# A minibinder for an Smr domain-containing protein

How does a helical protein grip a surface made largely of loops, where oily side chains lie between clusters of lysines? Nonpolar groups favor burial, while charged ones need water or a partner. That was the problem posed by this site on an Smr domain-containing protein from the Terrabacteria group.

Target sequence: MHKVKKQSYQKKIWSDPFINILPSIDLHGYSRDLIYTPVNDFINDNLKLGKKKIVVVHGIGEGILKEELRLLFKNDKRVKTMYTPASNIGCTIIELF

Starting binder, a three-helix design of 90 residues: SEEEEEEAIRMLKRQYDTLLELRDSGDLNEDKLANIRKVMRQMKSGYEEELKEVEDEKIRKLLEEILKLIDKILKEVDKIEREVRERKSQ

Structure prediction before any mutation:
């Protein structure tokens, strides 16, 4: 008779209830060399509206769009931080100044 | 693992900041607040179950911090919901 093994933790599926409330842009269907202008415009539009956080949806796949997004904007003067929440690895949240 | 709990803490702090920003921008209504509360309560229940099973004291302290952060978010949600309801009743 085996003692029931206690799994220390099962990873919980985190849900982020804020993502669908935040302004978002979906990059599905974009090639990596075409994402700068729409994201740049999206940042500017949301700064005009006083928004401090935006969501960029890039998908999970190979991470090509995620990495290009990061390369283009990680040192942008308008960008305070960029992170991908554990609850939704298909998006990147950009915090604006 | 300890890293998983530390990431949850970072996530929850960011979510609290986001809640306050959405409050200040006027982007919250009763339906959105109800959904936030539902998700936070589900998360709270999950971490409460983990707390019952944990033996590592470092992880226990991290789980207690997680639960405190979830409660902080839930309290702010309740406060915002009252403010939203007061505006609708005027």
């Amino acid at each position: 008779m085996h003692k029931v093994k206690k799994q220390s933790y099962q990873k919980k599926i985190w849900s982020d209830p804020f993502i669908n409330i935040l302004p978002s842009i979906d990059l599905h269907g974009y090639s990596r060399d075409l994402i700068y202008t729409p994201v740049n415009d999206f940042i500017n539009d949301n700064l005009k509206l006083g928004k401090k956080k935006i969501v960029v949806v890039h998908g999970i796949g190979e991470g090509i769009l995620k990495e290009e997004l990061r390369l283009l904007f990680k040192n942008d003067k308008r960008v305070k931080t960029m992170y991908t929440p554990a609850s939704n690895i298909g998006c990147t949240i950009i915090e604006l100044f | 693992s300890e890293e998983e709990e530390e990431e949850a803490i970072r996530m929850l702090k960011r979510q609290y900041d986001t809640l306050l920003e959405l409050r200040d921008s006027g982007d919250l209504n009763e339906d959105k607040l109800a959904n936030i509360r539902k998700v936070m309560r589900q998360m709270k229940s999950g971490y409460e179950e983990e707390l019952k099973e944990v033996e590592d004291e470092k992880i226990r302290k991290l789980l207690e911090e997680i639960l405190k952060l979830i409660d902080k978010i839930l309290k702010e949600v309740d406060k915002i919901e009252r403010e939203v309801r007061e505006r609708k009743s005027q």

All structures and binding effects here were model predictions, and experiments might show something different. Each trial mutated the current lead, the best design up to that point.

## The two contact helices and their connecting loop

We began with Glu21Trp + Ile36Val, which made for a worse predicted binder. In helix 1, Glu21 had rested against target Lys52, near the like-charged target Glu95. Tryptophan kept the lysine contact and removed that charge pairing. In helix 2, the shorter valine still touched target Pro17 and Phe18 but no longer reached target Ile21. Lost nonpolar packing may have outweighed any electrostatic relief, though the mutations were not separated.

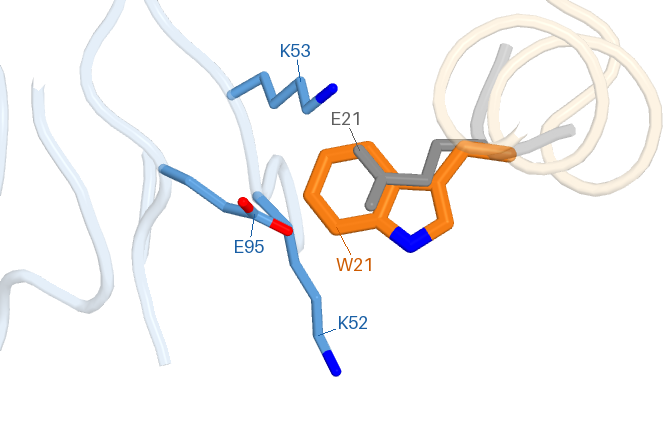
Glu21Trp beside target Lys52, Lys53 and Glu95, with the old side chain gray, the new one orange and target residues blue. Here and below, any dashes link polar atoms that lie close in one sampled model; the text goes by what most predictions agree on, which may be fewer bonds.

The Glu7Asn + Met40Ile variant was computed to perform worse than the current lead. Asparagine gave up the contact Glu7 had made from helix 1 to target Trp14, while isoleucine, like methionine, met target Pro17. The binder also shifted, so that its Met43 touched Trp14 and its Met11 let go. With so much moving, neither mutation could be blamed alone.

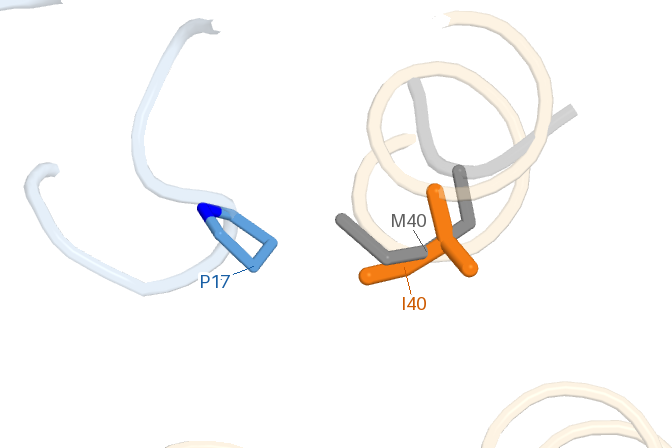
Met40Ile beside target Pro17.

For the Leu28Gln variant, the predicted strength of binding shrank sharply. Leu28, in the loop between the first two helices, had only grazed target Ile21, yet with glutamine there the complex could not be placed with confidence. So faint a contact hardly explained that. Perhaps the leucine supported the binder's own fold, a job for which a polar amide is poorly suited.

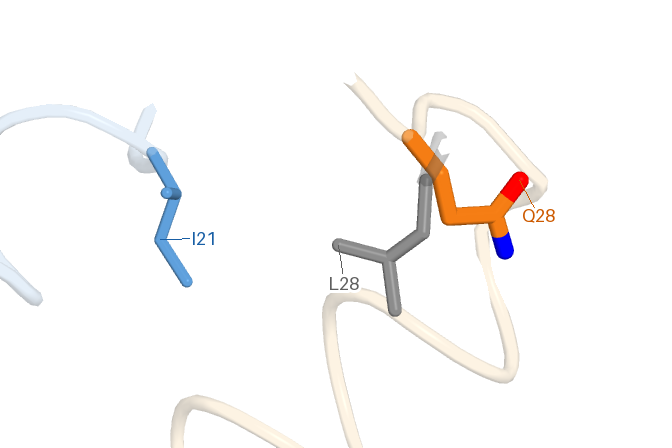
Leu28Gln beside target Ile21.

## Around the target's N-terminal stretch

With Glu5Tyr + Lys68Arg in place, the binder appeared in the model to match the current lead. Glu5 had just brushed target Tyr9, and the new tyrosine found no lasting partner. Position 68, in helix 3, stayed clear of the target with either side chain.

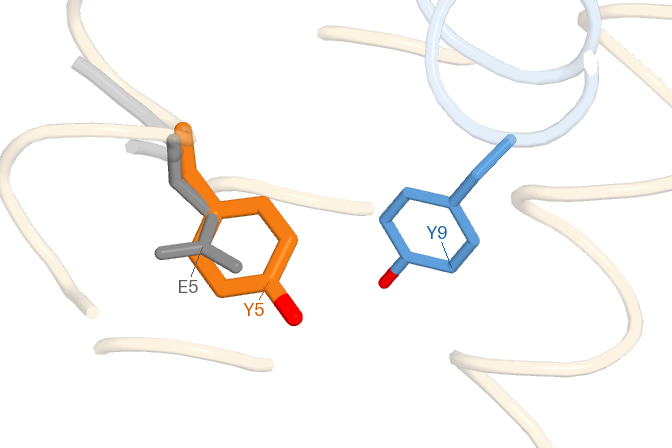
Glu5Tyr beside target Tyr9.

Glu50Phe + Leu63Ile left predicted binding essentially unchanged. Phenylalanine in helix 2 lay against target Tyr9, as glutamate had, and position 63 lost its faint touch on that ring. Binder Met11 picked up target Tyr83 and Pro85, and binder Leu12 reached target Trp14, but these additions brought no clear benefit.

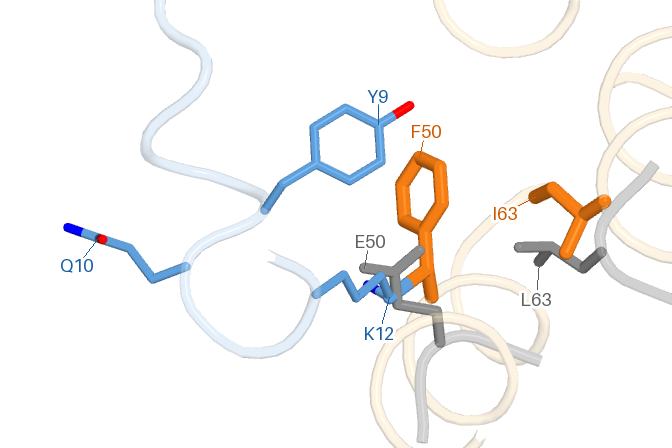
Glu50Phe + Leu63Ile with target Tyr9, Gln10 and Lys12.

The Leu19Val + Glu53Ala variant was predicted to perform worse than the current lead. Valine in helix 1 still met target Phe18, while alanine in helix 2 gave up a salt bridge to target Lys6. Binder Met11 also left target Trp14. The missing charge could have been responsible, but so could valine, which is smaller than leucine and less comfortable in a helix.

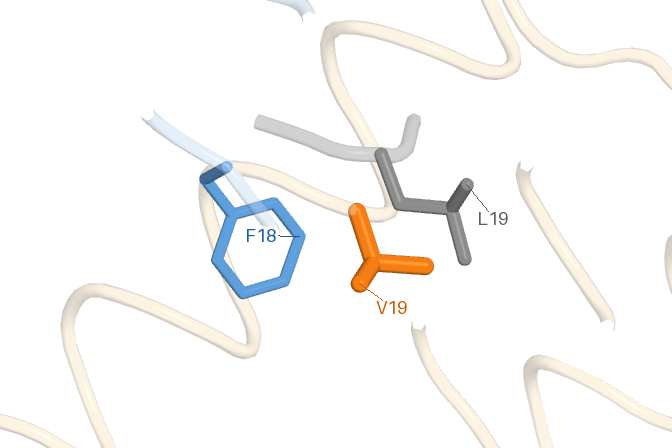
Leu19Val beside target Phe18.

## Along target Trp14 to Ile21

For Glu7Asp, the computed strength of binding persisted. The shorter acid left target Trp14 and merely skimmed target Lys11. As the binder shifted, its Met43 and Tyr47 settled against Trp14 and its Met11 withdrew. Apparently the contact from position 7 was dispensable when other side chains covered the indole.

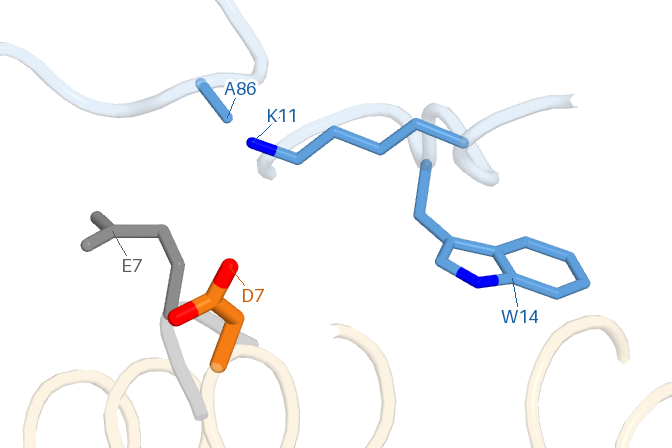
Glu7Asp with target Lys11, Trp14 and Ala86.

With Lys32His in place, the binder was predicted to outbind the current lead, and it took over that role. Both side chains leaned on target Ile21 from helix 2. A compact, mostly neutral ring may suit that nonpolar neighbor better than a flexible cation does. Elsewhere, binder Met43 replaced Met11 on target Trp14, and binder Ile36 lost target Ile21, so the contacts alone did not settle the reason.

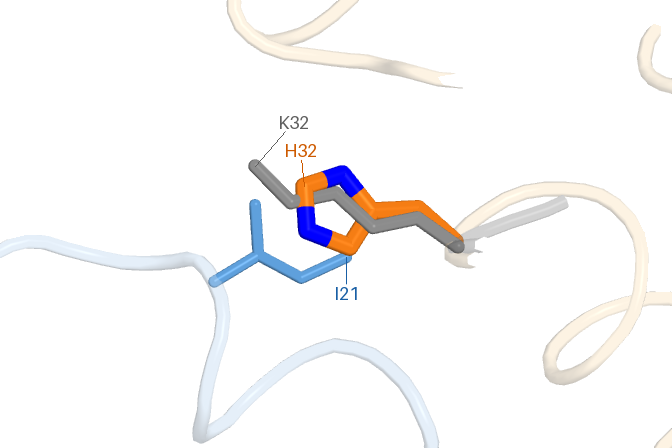
Lys32His beside target Ile21.

Asn35Phe + Tyr47Val, both in helix 2, made for a binder of about the same predicted affinity. Asn35 had scarcely reached target Pro17, whereas phenylalanine packed against it and target Asn20. Valine kept the tyrosine's contact with target Trp14, which also gained binder Glu4 and Ala8. However, binder Arg14 lost its backbone hydrogen bond with target Lys53, and binder Glu21 left target Lys52. Gains and losses may have cancelled.

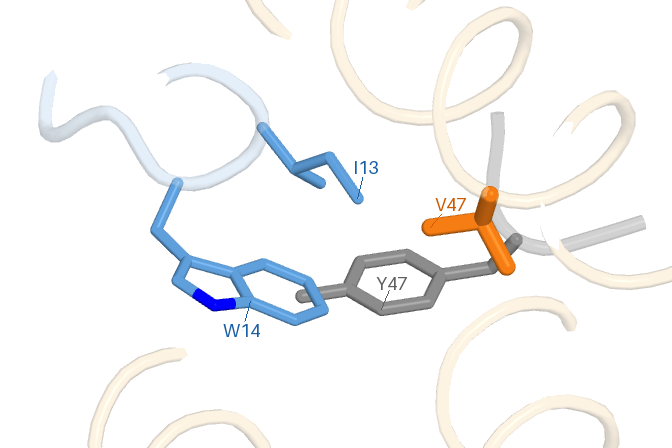
Tyr47Val beside target Ile13 and Trp14.

The Gln15Trp + Gly46Thr variant performed better than the current lead in the predictions, and both mutations were carried forward. In helix 1, Gln15 had touched only target Phe18. Tryptophan spread across target Ser15, Asp16, Pro17 and Phe18 and hydrogen-bonded to Asp16. An indole plausibly suited this loop because it offers both a broad nonpolar face and a donor.

In helix 2, threonine packed against target Lys12 and Trp14, where glycine had hardly reached the latter. Binder Met11 returned to Trp14, while binder Met40 left Pro17. Either mutation, or both, could have supplied the gain.

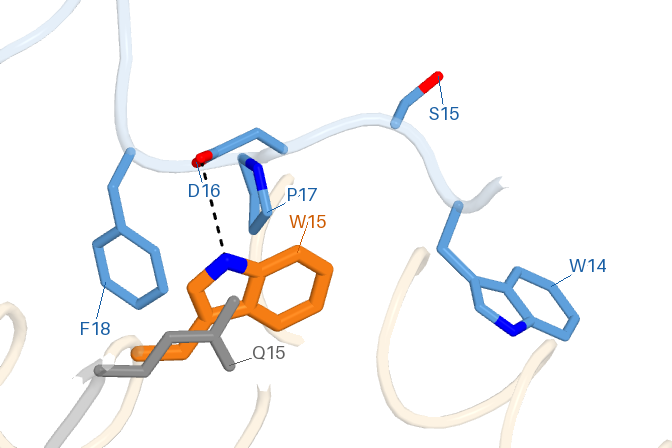
Gln15Trp with target Trp14, Ser15, Asp16, Pro17 and Phe18.

## The lysines on either flank

For Asp27Phe + Val54Trp, two loop mutations, the predicted strength of binding shrank. Phenylalanine still touched target Lys51 but could not replace the aspartate's salt bridge. Tryptophan reached target Lys6, where valine had made no lasting contact, and binder Glu50 formed a salt bridge to that lysine. These additions may have been poor compensation for the lost ion pair, or the exposed rings may have carried their own cost.

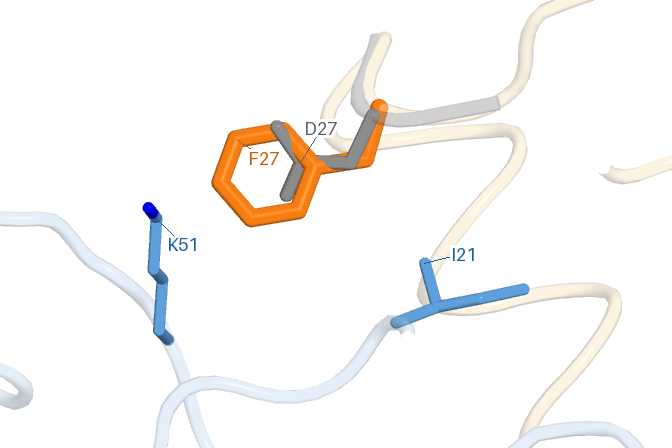
Asp27Phe with target Ile21 and Lys51.

With Glu50Ser + Glu55Lys in place, the binder was expected to match the current lead. In that lead, Glu50 packed against target Lys12 and formed a salt bridge with it, whereas serine barely reached it. Loop position 55 made no stable contact with either charge. This ion pair seemed expendable, perhaps because water competes well for such charges.

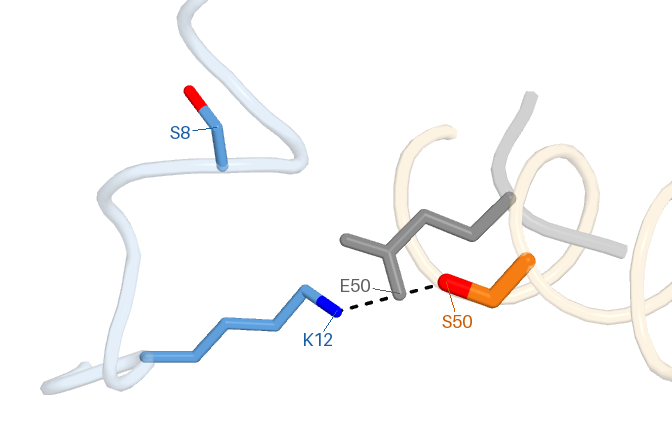
Glu50Ser with target Ser8 and Lys12.

Asp27Glu made no clear difference to predicted binding. The longer acid kept the salt bridge to target Lys51, and binder Glu4 picked up target Lys11. Together with the phenylalanine result, this suggested that charge mattered more than length at position 27.

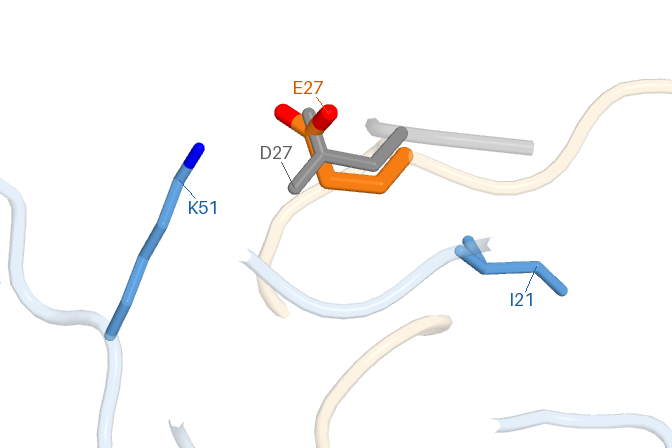
Asp27Glu with target Ile21 and Lys51.

## The central patch and its edges

The Arg14Leu + Met43Ala variant was modelled as performing worse than the current lead. Leucine in helix 1 kept both the packing on target Tyr83 and the backbone hydrogen bond with target Lys53, and alanine in helix 2 still touched target Trp14. The losses came nearby: binder Met11 left Trp14, binder Tyr47 left target Lys12, and binder Trp15 lost its hydrogen bond to target Asp16. Trimming two long side chains may have loosened the surrounding fit.

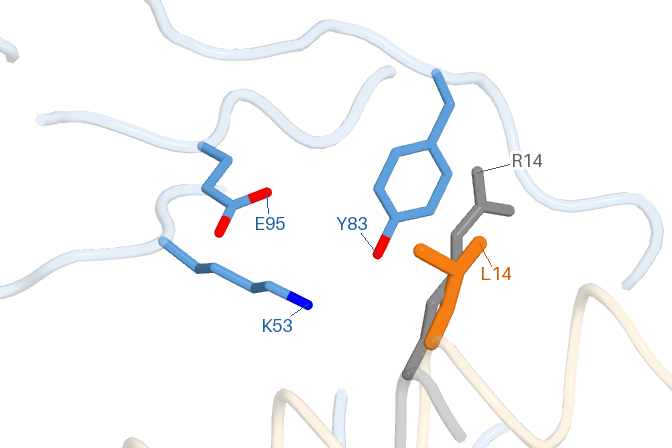
Arg14Leu with target Lys53, Tyr83 and Glu95.

For Leu22Phe, the computed strength of binding fell steeply. From helix 1, the ring met the same target residues as leucine had: Phe18, Ile21 and the target's own Leu22. But binder Thr18 lost target Leu22, and binder Glu21 lost target Lys53. The likely reading was steric, with a larger, rigid group prying its neighbors away from a snug patch.

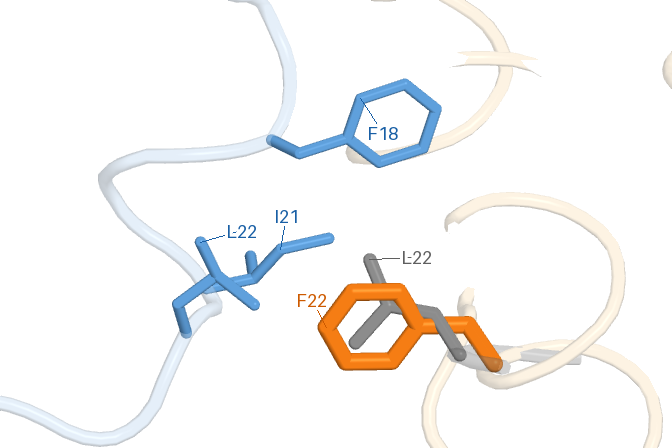
Leu22Phe with target Phe18, Ile21 and Leu22.

With Glu4Arg + Leu22Phe in place, the binder was predicted to underperform the current lead by a wide margin. Glu4, early in helix 1, had held target Lys12 through a salt bridge and a hydrogen bond to its backbone. Arginine instead packed on target Gln10 and bonded to that backbone. The losses seen with Phe22 recurred, and binder Trp15 lost its bond to target Asp16. Since Leu22Phe alone had caused a large drop, arginine's own effect remained unclear.

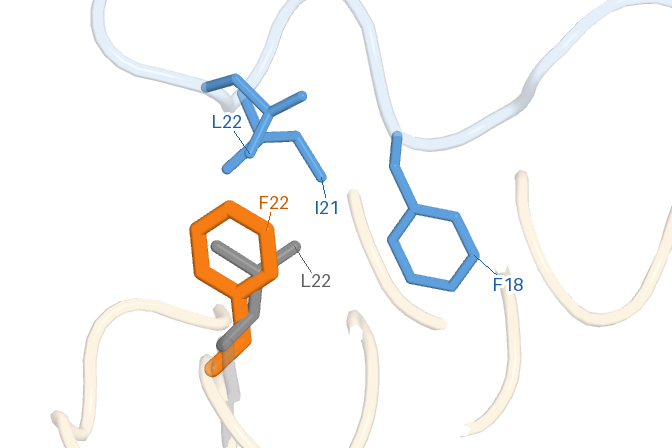
Leu22Phe with target Phe18, Ile21 and Leu22.

Ile36Arg + Glu50Phe made for a far worse predicted binder. Arginine occupied isoleucine's place against target Pro17 and Phe18, bringing a charge onto a nonpolar surface. Phenylalanine traded the salt bridge with target Lys12 for packing on target Tyr9, and binder Tyr47 lost its Lys12 contact and its hydrogen bond to target Trp14. Suspicion fell on arginine, since designs with phenylalanine or serine at position 50 had held up, though never with those mutations tested alone.

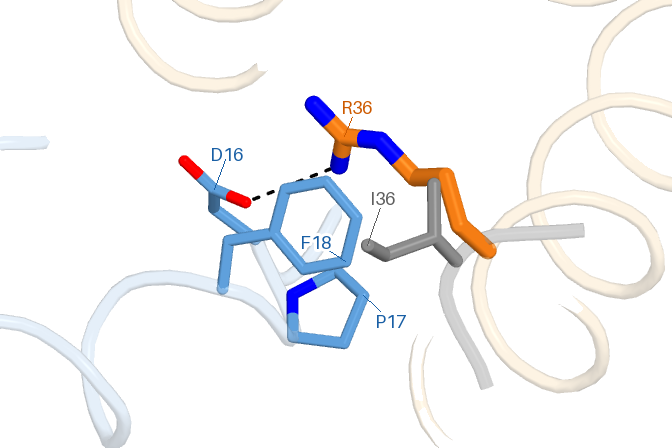
Ile36Arg with target Asp16, Pro17 and Phe18.

The Glu21Asp + Ser25Gln variant was predicted to perform better than the current lead, and both helix 1 mutations were kept. Glu21 had only packed against target Lys53, whereas aspartate formed a salt bridge with it and touched target Lys52. Ser25 had lacked a partner, but the longer glutamine hydrogen-bonded to the backbone of target Gly50 and lay along target Lys51. Binder Thr18 lost its contact with target Leu22 and its hydrogen bond to Lys53. The new polar pairings probably outweighed those losses, although their separate shares were unknown.

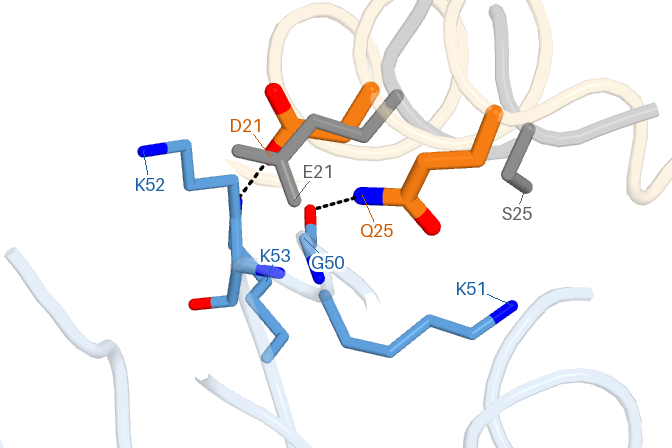
Glu21Asp + Ser25Gln with target Gly50, Lys51, Lys52 and Lys53.

## What this target asks of a binder

The best design overall carried Gln15Trp + Glu21Asp + Ser25Gln + Lys32His + Gly46Thr. It was predicted to bind far better than the starting design, with a confidently modelled interface.

Final sequence: SEEEEEEAIRMLKRWYDTLLDLRDQGDLNEDHLANIRKVMRQMKSTYEEELKEVEDEKIRKLLEEILKLIDKILKEVDKIEREVRERKSQ

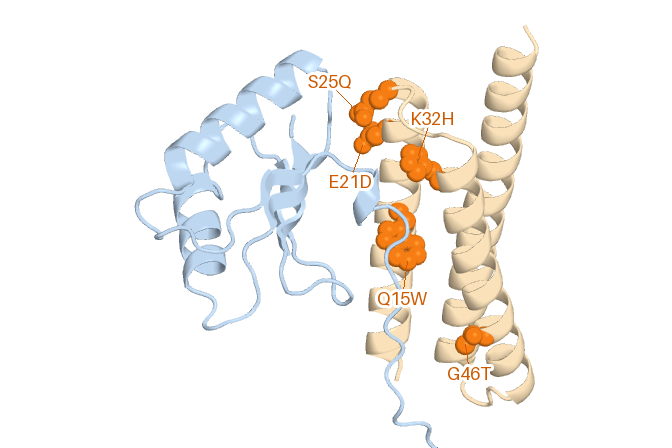
The final complex, with the target pale blue, the binder pale orange and the side chains that differ from the start as orange spheres.

The predictions favored closely fitted nonpolar packing on target Pro17, Phe18 and Ile21, supplied by binder Leu19, Leu22, Ile36 and Val39, with histidine at position 32. They favored a binder with Trp15 spanning the loop around target Asp16, and with Met11, Met43, Thr46 and Tyr47 gathered around target Trp14.

Along target Gly50 to Lys53, the preferred designs offered polar partners: aspartate at binder position 21, glutamine at 25 and either acid at 27. Several of these preferences came from paired mutations and so remained tentative.

The clearest things to avoid were phenylalanine at binder position 22 and glutamine in place of Leu28. Arginine at position 36 was probably harmful, and shortening Arg14 and Met43 together was also disfavored. Extra aromatic rings at the margins brought no predicted gain in the combinations tried.